# Side-chain swaps in a minibinder against a shikimate dehydrogenase domain protein

The target is the shikimate dehydrogenase substrate binding N-terminal domain-containing protein from Candidatus Marsarchaeota group 2.

Target sequence: MLPSSAGIELSLLAVIGKPVQHSLSPYLHHYCASLMGLRVLSFKCELEANQLTNFVGWVRTTPGFVGFNVTMPYKSQIMGLLDGVDNTANKLLAINTVVKMNGELKGYNTDWIALRQAVASRGGGFDSALILGAGGAAAAAIYGLLNPEPLVGKVYVYGRSRDRLDSLKSTFPNILEYNGGREYGLLINATPLPPGQVITDPIKAKIIIDFPYSYYSHETSNNYSRMGVTYVDGIELLARQGVEAMKLFFGGHVDYTPVYQYIKRVHILNTTASGVWAE

Starting binder: MIDFDDPDVIRAEGIATTKSGKRVRVTVALAPDGPQDIALSLAADPDRPVIYRARSSLEAVLLAQRFIDEND

Co-folded model of the target and the binder:
């Protein structure tokens, strides 16, 4: 019997990054946990780079900690502090989910799973995709489009950094650099900026997918709907990756749809003026 | 004792499940060299922390849980 653990009813989770104060992950953790009949305490921990080792030590030694999510800028750096890294996360050189099991920490990437689910739920067999950006989110998007089997015929990447583009092509030798084409099945924004601030060429796409969600509003969705474009907001990607993280943390199943609806409502309430009811 | 002006203090906002299943928002401050000192407050009243001196990380977790349950 372990009397030192006998009173713990809370599972501890966190999300780390810099900045992290805008993160919706604690709301997601709580809501998913409540659907699973679990109690959680979930923190947003804004960390400087020199605090990572101490934070990881705290997670290792604190009974009741189950794991944490990782945001920029630590998705790659944290890998060196873990006991293991999932094969896909290692190929992507980025993790967004750390699970504690039997005192050991293992890193995973659920961002690629989220992207794949979003695309697959709207069909498959697209001729081409244009990815805006060449960083970790772009790598996750490309992996999700191509694995376990391709959902697109060709993947083009638009980015400003030669070094990042070269690194991405080293990981994915068959991707193509953007060549001025104007029509795609998918346009995927893997940058923190709105698509029109990244590329000025007029791009037509059947589906537009935004990784960032900070600027999302009903007006964003309405604008794309008026253009006859299917829009996939970044809150959907957040919810999908978070549901997969919760499955890694606790096992079992969590229905995606109510989580997305809840987190979207929280986002809208948090971005409207004062007096918002957070309950 | 936690020095709230110490830049090495880890400050975090959190969301917790109370014993009755309700959501409560809390803030926490942790000493940089472990969980010996932990300060907890409701997010609505961040200037009124309850400060615990825990002897272990287990005790710190149980004290945090008690704080959350007392604010159910």
């Amino acid at each position: 019997m372990l009397p030192s653990s006998a009173g713990i009813e809370l599972s501890l989770l966190a999300v780390i990054g810099k900045p992290v104060q805008h993160s919706l992950s604690p709301y997601l953790h709580h809501y998913c946990a409540s659907l699973m009949g679990l109690r959680v305490l979930s923190f947003k921990c804004e960390l400087e780079a020199n605090q990572l080792t101490n934070f990881v030590g705290w997670v290792r030694t604190t009974p009741g900690f189950v794991g944490f999510n990782v945001t920029m800028p630590y998705k790659s750096q944290i890998m060196g502090l873990l006991d293991g890294v999932d094969n896909t996360a290692n190929k992507l050189l980025a993790i967004n989910t750390v699970v504690k099991m039997n005192g050991e920490l293992k890193g995973y990437n659920t961002d690629w799973i989220a992207l794949r689910q979003a695309v697959a739920s709207r069909g498959g067999g697209f001729d081409s995709a244009l990815i805006l950006g060449a960083g970790g989110a772009a790598a996750a998007a490309i992996y999700g489009l191509l694995n376990p089997e391709p959902l697109v015929g060709k993947v083009y990447v638009y980015g400003r950094s030669r070094d990042r583009l070269d690194s991405l092509k080293s990981t994915f030798p068959n991707i193509l650099e953007y060549n001025g084409g104007r029509e795609y099945g998918l346009l995927i924004n893997a940058t923190p900026l709105p698509p029109g601030q990244v590329i000025t060429d007029p791009i037509k796409a059947k589906i537009i997918i935004d990784f960032p969600y900070s600027y999302y509003s009903h007006e964003t969705s309405n604008n794309y709907s008026r253009m006859g474009v299917t829009y996939v907001d970044g809150i959907e990607l957040l919810a999908r990756q978070g549901v997969e993280a919760m499955k890694l943390f606790f096992g079992g199943h969590v229905d995606y749809t109510p989580v997305y609806q809840y987190i979207k409502r929280v986002h809208i309430l948090n971005t409207t003026a004062s007096g918002v009811w957070a309950e | 004792m936690i020095d709230f002006d110490d830049p090495d203090v880890i400050r975090a906002e959190g969301i917790a499940t109370t014993k009755s299943g309700k959501r409560v928002r809390v803030t926490v401050a942790l000493a940089p060299d472990g969980p010996q000192d932990i300060a907890l407050s409701l997010a609505a009243d961040p200037d009124r922390p309850v400060i615990y001196r825990a002897r272990s990380s287990l005790e710190a977790v149980l004290l945090a849980q008690r704080f959350i349950d007392e604010n159910d």

All structures and outcomes here are computed predictions, and none comes from an experiment.

## V to L at position 61, Q to R at position 65

Q: What happens when the binder's helix takes V to L at position 61 and Q to R at position 65?

A: Predicted binding is about the same, so the starting design remains the baseline. L61 sits against target I8 and L12, as valine does. R65 gives up glutamine's hydrogen bonds to the backbone of target G7, E9 and L10, and puts a positive charge near target R39. Binder I10 gains contacts elsewhere, which may compensate.

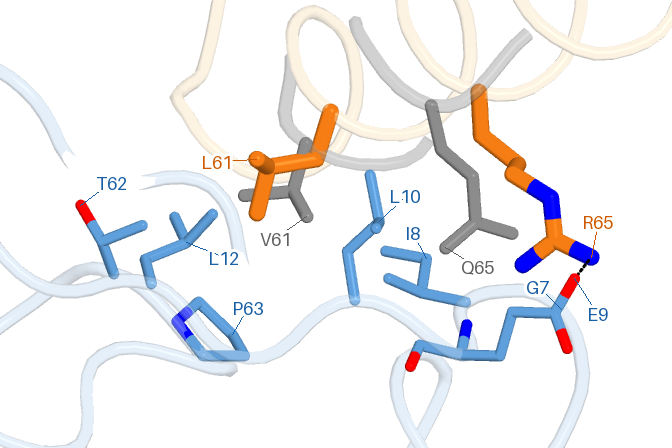
V to L at position 61 and Q to R at position 65 near target G7 to L10 and L12, with old side chains gray, new ones orange and target residues blue. The close-ups each come from a single predicted structure, whose polar contacts are dashed; the text goes by what most predictions agree on, which may be fewer bonds.

## Q to S at position 65, I to Y at position 68

Q: How does the helix fare with Q to S at position 65 and I to Y at position 68?

A: Predicted affinity falls sharply. S65 only grazes target L10, probably being too short to reach the backbone that glutamine bonds to. Binder position 68 trades its hydrophobic partner, target L41, for target R39. Either swap could be responsible.

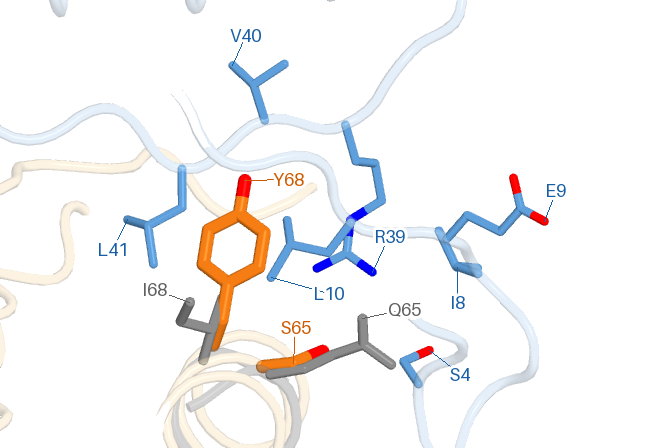
Q to S at position 65 and I to Y at position 68, with target L10, R39 and L41.

## S to R at position 56

Q: Does S to R at position 56, in a binder loop, matter?

A: Yes, this candidate is a poorer predicted binder. Neither residue keeps a steady hold on the target, so the contacts leave the loss unexplained.

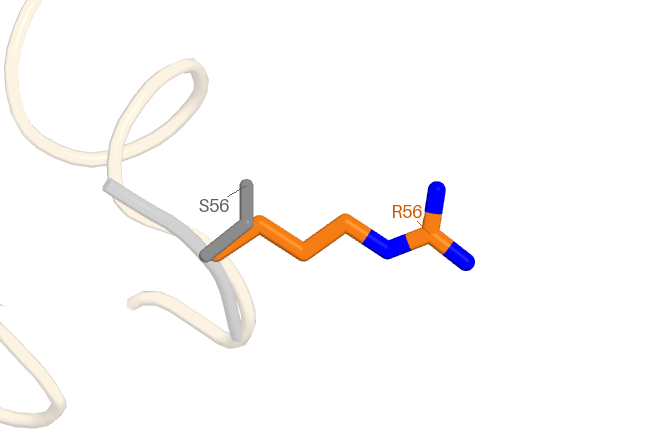
S to R at position 56, with no target residue near enough to draw.

## T to D at position 18, Q to R at position 65

Q: What about T to D at position 18, in the binder's first strand, with Q to R at position 65?

A: The pair is expected to reduce affinity. D18 lacks threonine's backbone hydrogen bond to target R39 and forms no salt bridge in return. R65 bonds to the backbone of target I8 instead of glutamine's partners, and crowds the like-charged target R39. Arginine is tolerated in the first candidate, so its companion swap may matter.

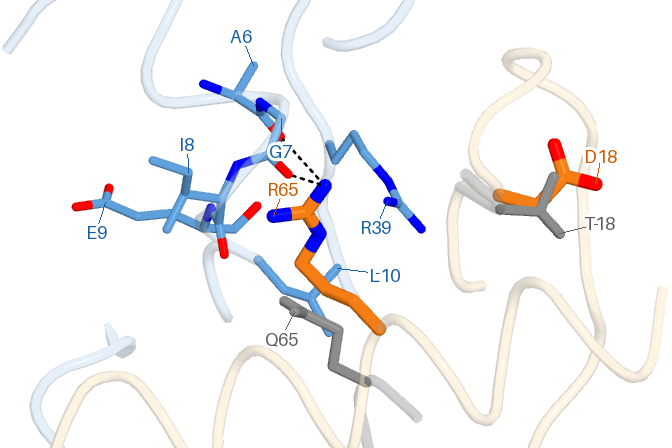
T to D at position 18 and Q to R at position 65, beside target I8, L10 and R39.

## P to N at position 7, D to N at position 69

Q: Where do P to N at position 7, in a loop, and D to N at position 69, in the helix, leave the binder?

A: Predicted affinity holds roughly level, and the baseline stays. Binder position 7 only brushes target Q51 either way. N69 replaces a salt bridge to target R39 with a hydrogen bond, while removing a negative charge near target E9. Those effects plausibly cancel.

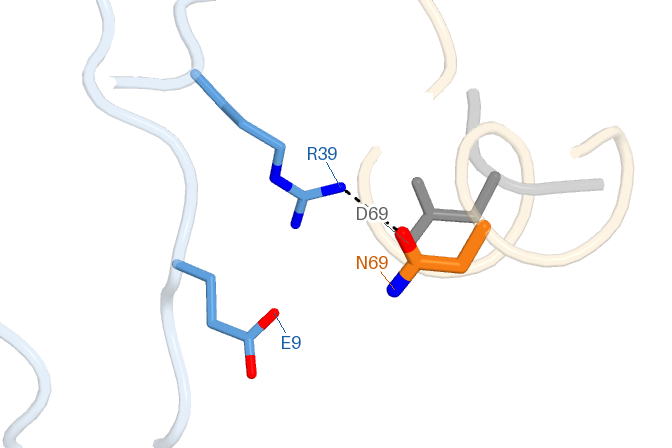
D to N at position 69, with target E9 and R39.

## L to K at position 62, Q to L at position 65

Q: Suppose the helix carries L to K at position 62 and Q to L at position 65. What follows?

A: Predicted binding is weaker. K62 loses leucine's contact with target G7 and I8. L65 still rests on target L10, but its hydrocarbon side chain cannot form hydrogen bonds. Both losses may contribute.

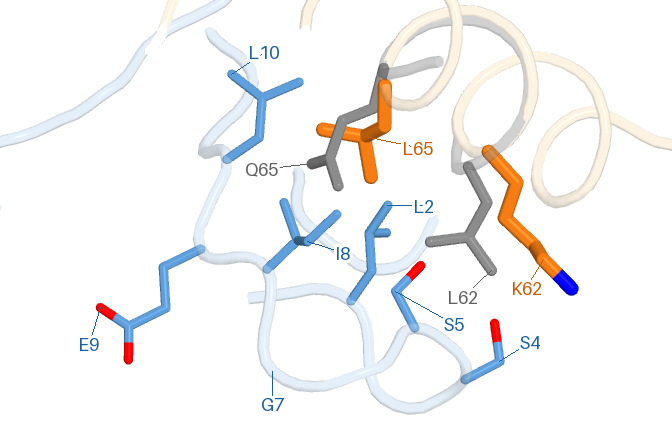
L to K at position 62 and Q to L at position 65, near target G7, I8, E9 and L10.

## K to Y at position 22

Q: What comes of K to Y at position 22, in the binder's second strand?

A: This is a better predicted binder, and it becomes the baseline. Lysine skims target H30, while tyrosine has no lasting target contact. Binder I10 gains target Q51, N54 and F55 as neighbours, but that also happens in candidates that do not improve, so the cause is unclear.

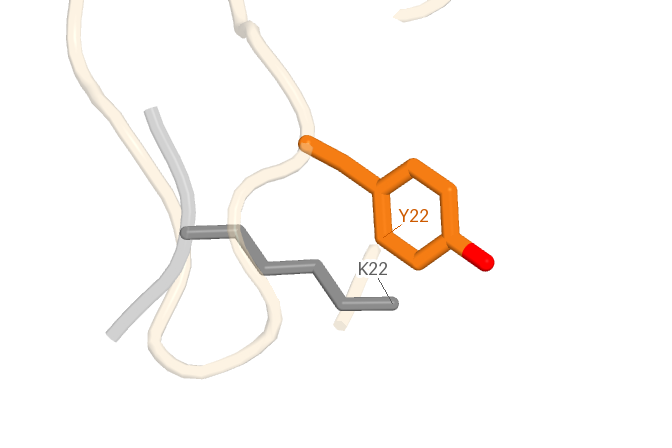
K to Y at position 22, with the old binder overlaid on the new pose and no target residue close enough to show.

## E to D at position 13, A to V at position 54

Q: With Y22 in place, what do E to D at position 13 and A to V at position 54 do?

A: Predicted affinity rises, and both swaps join the baseline. In the first strand, the shorter D13 keeps the backbone pairing with target K44. Position 54, in the binder's fourth strand, has no steady target partner before or after. New hydrogen bonds link binder V9, I15 and S57 to target Q51, S42 and W58, respectively. The binder may sit more snugly, though this candidate cannot separate the swaps.

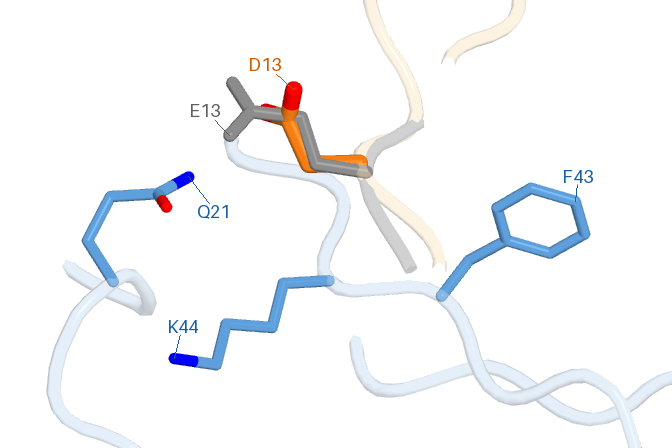
E to D at position 13, with target Q21, F43 and K44.

## G to I at position 14, R to Y at position 23

Q: How do the first and second strands respond to G to I at position 14 and R to Y at position 23?

A: The predicted loss is large, and the binder can no longer be placed reliably. In the baseline, G14 lies lightly against target L41, S42 and F43, and R23 hardly reaches target Y27. A branched side chain replacing glycine might obstruct strand pairing, but tyrosine cannot be cleared of blame.

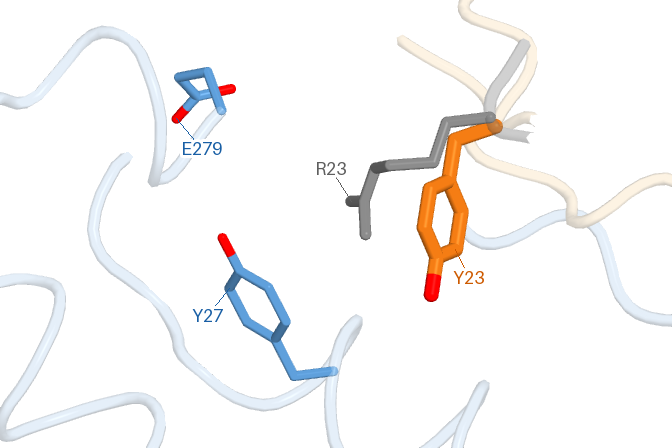
R to Y at position 23, with the candidate overlaid on the earlier pose near target Y27 and E279.

## V to A at position 28

Q: What is the effect of V to A at position 28, in the second strand?

A: Predicted binding is much weaker. Valine nestles against target F43 and W58, and alanine keeps neither contact. The smaller side chain probably leaves a gap beside those aromatic rings.

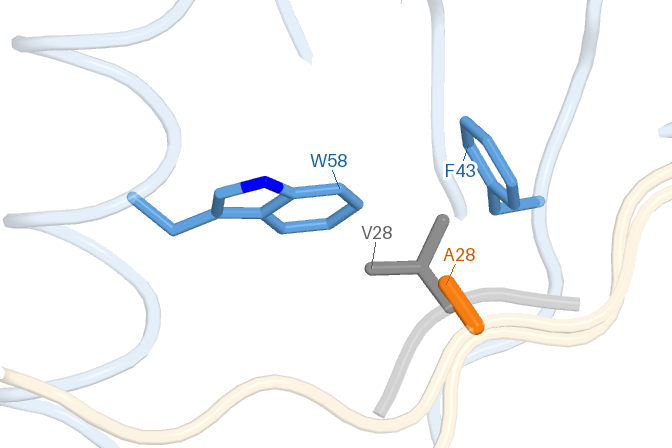
V to A at position 28, beside target F43 and W58.

## D to E at position 13

Q: What if D to E at position 13 restores the original residue while binder V54 stays?

A: The swap is expected to reduce affinity greatly. E13 keeps the backbone bond to target K44 and even adds a salt bridge there, while binder I15 loses its backbone bond to target H30. This points to aspartate as the source of the earlier gain. Its shorter side chain may suit the paired strands, though the local contacts do not show why.

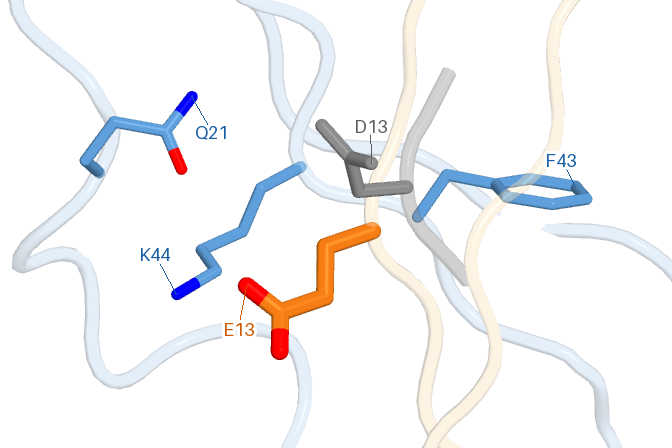
D to E at position 13, near target Q21, F43 and K44.

## T to I at position 17, L to R at position 62

Q: Do T to I at position 17, in the first strand, and L to R at position 62, in the helix, shift the balance?

A: Predicted binding is essentially unchanged, and neither swap is kept. I17 leans more fully on target H30 than threonine does. Binder position 62 has only glancing contact with target A6 and I8 before and after, which may be why it accepts a charge here.

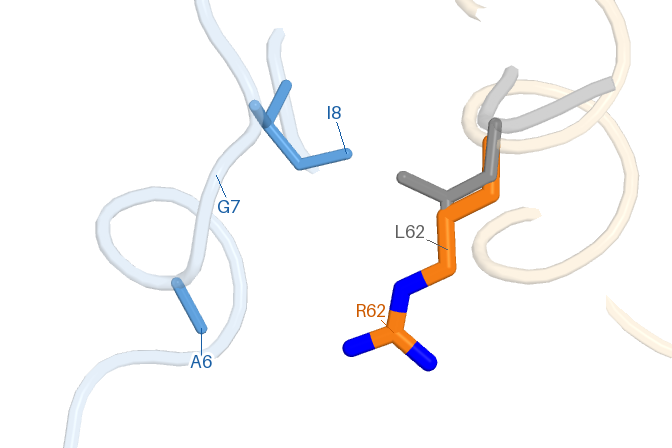
L to R at position 62, with target A6, G7 and I8.

## I to A at position 68

Q: And I to A at position 68, near the end of the helix?

A: This candidate is a far poorer predicted binder. In the current baseline, isoleucine presses against target L10, whereas alanine merely brushes target R39. Since the tyrosine candidate also suffers, a sizeable aliphatic side chain seems to fit best.

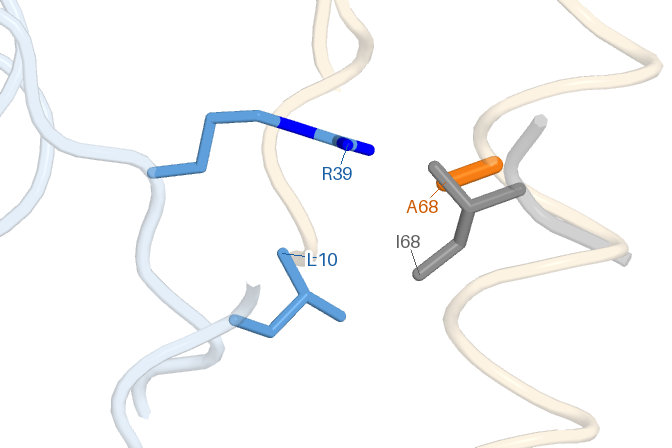
I to A at position 68, beside target L10 and R39.

## Q to L at position 65

Q: What does Q to L at position 65 do by itself?

A: Predicted affinity falls steeply. Leucine retains contact with target L10 but loses the hydrogen bonds to the backbone of target G7, E9 and L10. Glutamine's amide likely anchors this loop, although the first candidate suggests its loss can sometimes be offset.

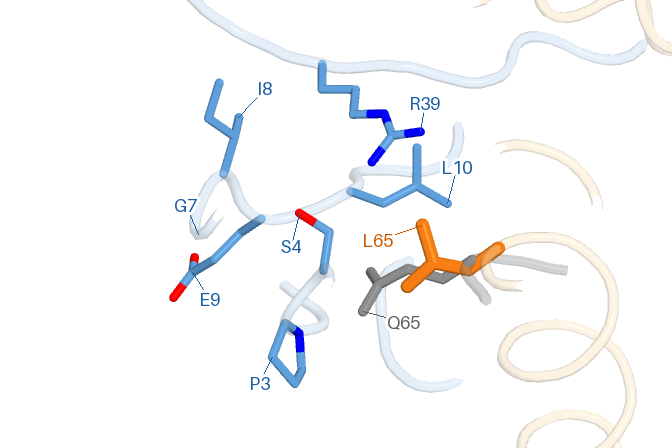
Q to L at position 65, with target G7 to L10 and R39.

## I to Y at position 10, R to F at position 23

Q: How do aromatic rings suit the strands, with I to Y at position 10 and R to F at position 23?

A: They bring a large predicted loss. Y10 keeps target L47 and Q51 but loses target N54 and F55, perhaps because a flat ring fits less well than a branched chain. F23 gains contact with target H30. Both candidates that replace binder R23 do badly, so either swap may be at fault.

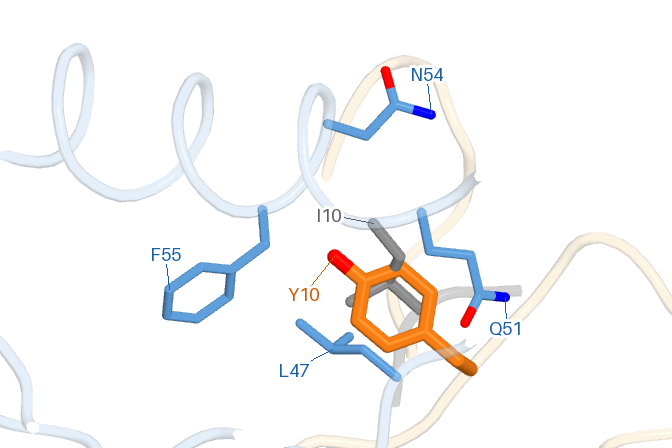
I to Y at position 10, among target L47, Q51, N54 and F55.

## A to V at position 12, L to K at position 58

Q: What results from A to V at position 12, in the first strand, and L to K at position 58, in the helix?

A: Predicted binding is weaker. V12 adds target C45 to alanine's partners, target F43 and W58, while binder I10 and V28 lose touch with target F55 and W58, respectively. K58 keeps target P63 but loses target I8. Extra bulk in the strand, or charge beside a hydrophobic patch, could account for it.

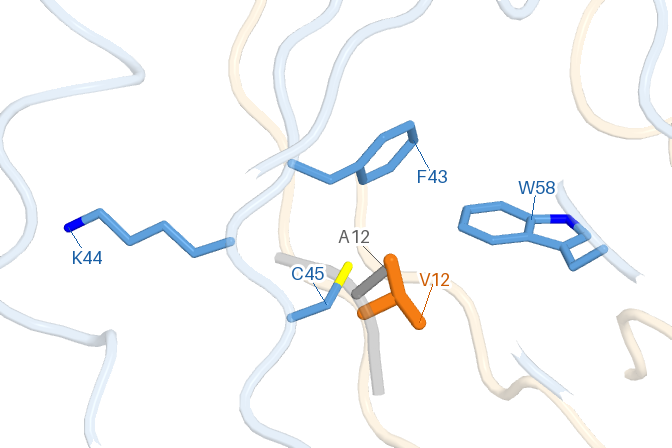
A to V at position 12, with target F43, K44, C45 and W58.

## What this target wants

The best design carries K to Y at position 22, E to D at position 13 and A to V at position 54. It is a far better predicted binder than the start, with a confidently modelled interface.

Final binder: MIDFDDPDVIRADGIATTKSGYRVRVTVALAPDGPQDIALSLAADPDRPVIYRVRSSLEAVLLAQRFIDEND

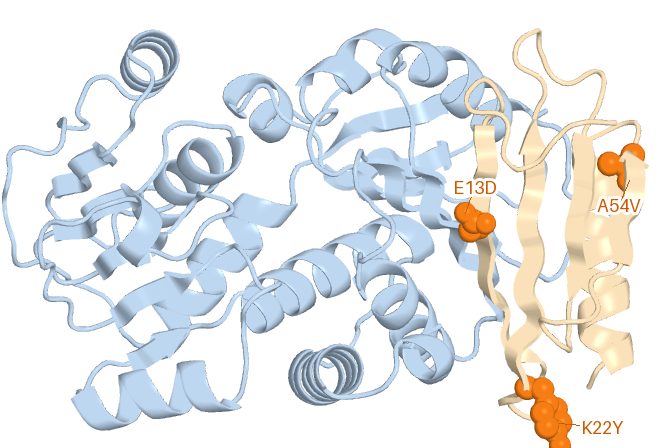
The whole final complex, with the target pale blue, the binder pale orange and side chains that differ from the start as orange spheres.

The predictions favor a first strand whose backbone pairs with target K44 and S42 through binder D13 and I15. They prefer aspartate to glutamate at binder position 13, and tyrosine to lysine at position 22, although direct contacts explain neither preference.

They also favor fitted hydrophobic side chains: binder I10 against target L47 and F55, and binder A12 and V28 against target F43 and W58. Along the helix, binder L58, V61 and I68 cover target I8, L10, L12 and P63, while the amide of binder Q65 holds the target's loop backbone.

The predictions argue against shrinking binder V28 or I68 to alanine and against leucine at position 65. Less certainly, because the swaps come in pairs, they disfavor added bulk at binder positions 10, 12 and 14, aromatic rings at 23, aspartate at 18 and lysine at 58. Arginine at position 56 is disfavored too, despite having no steady target contact.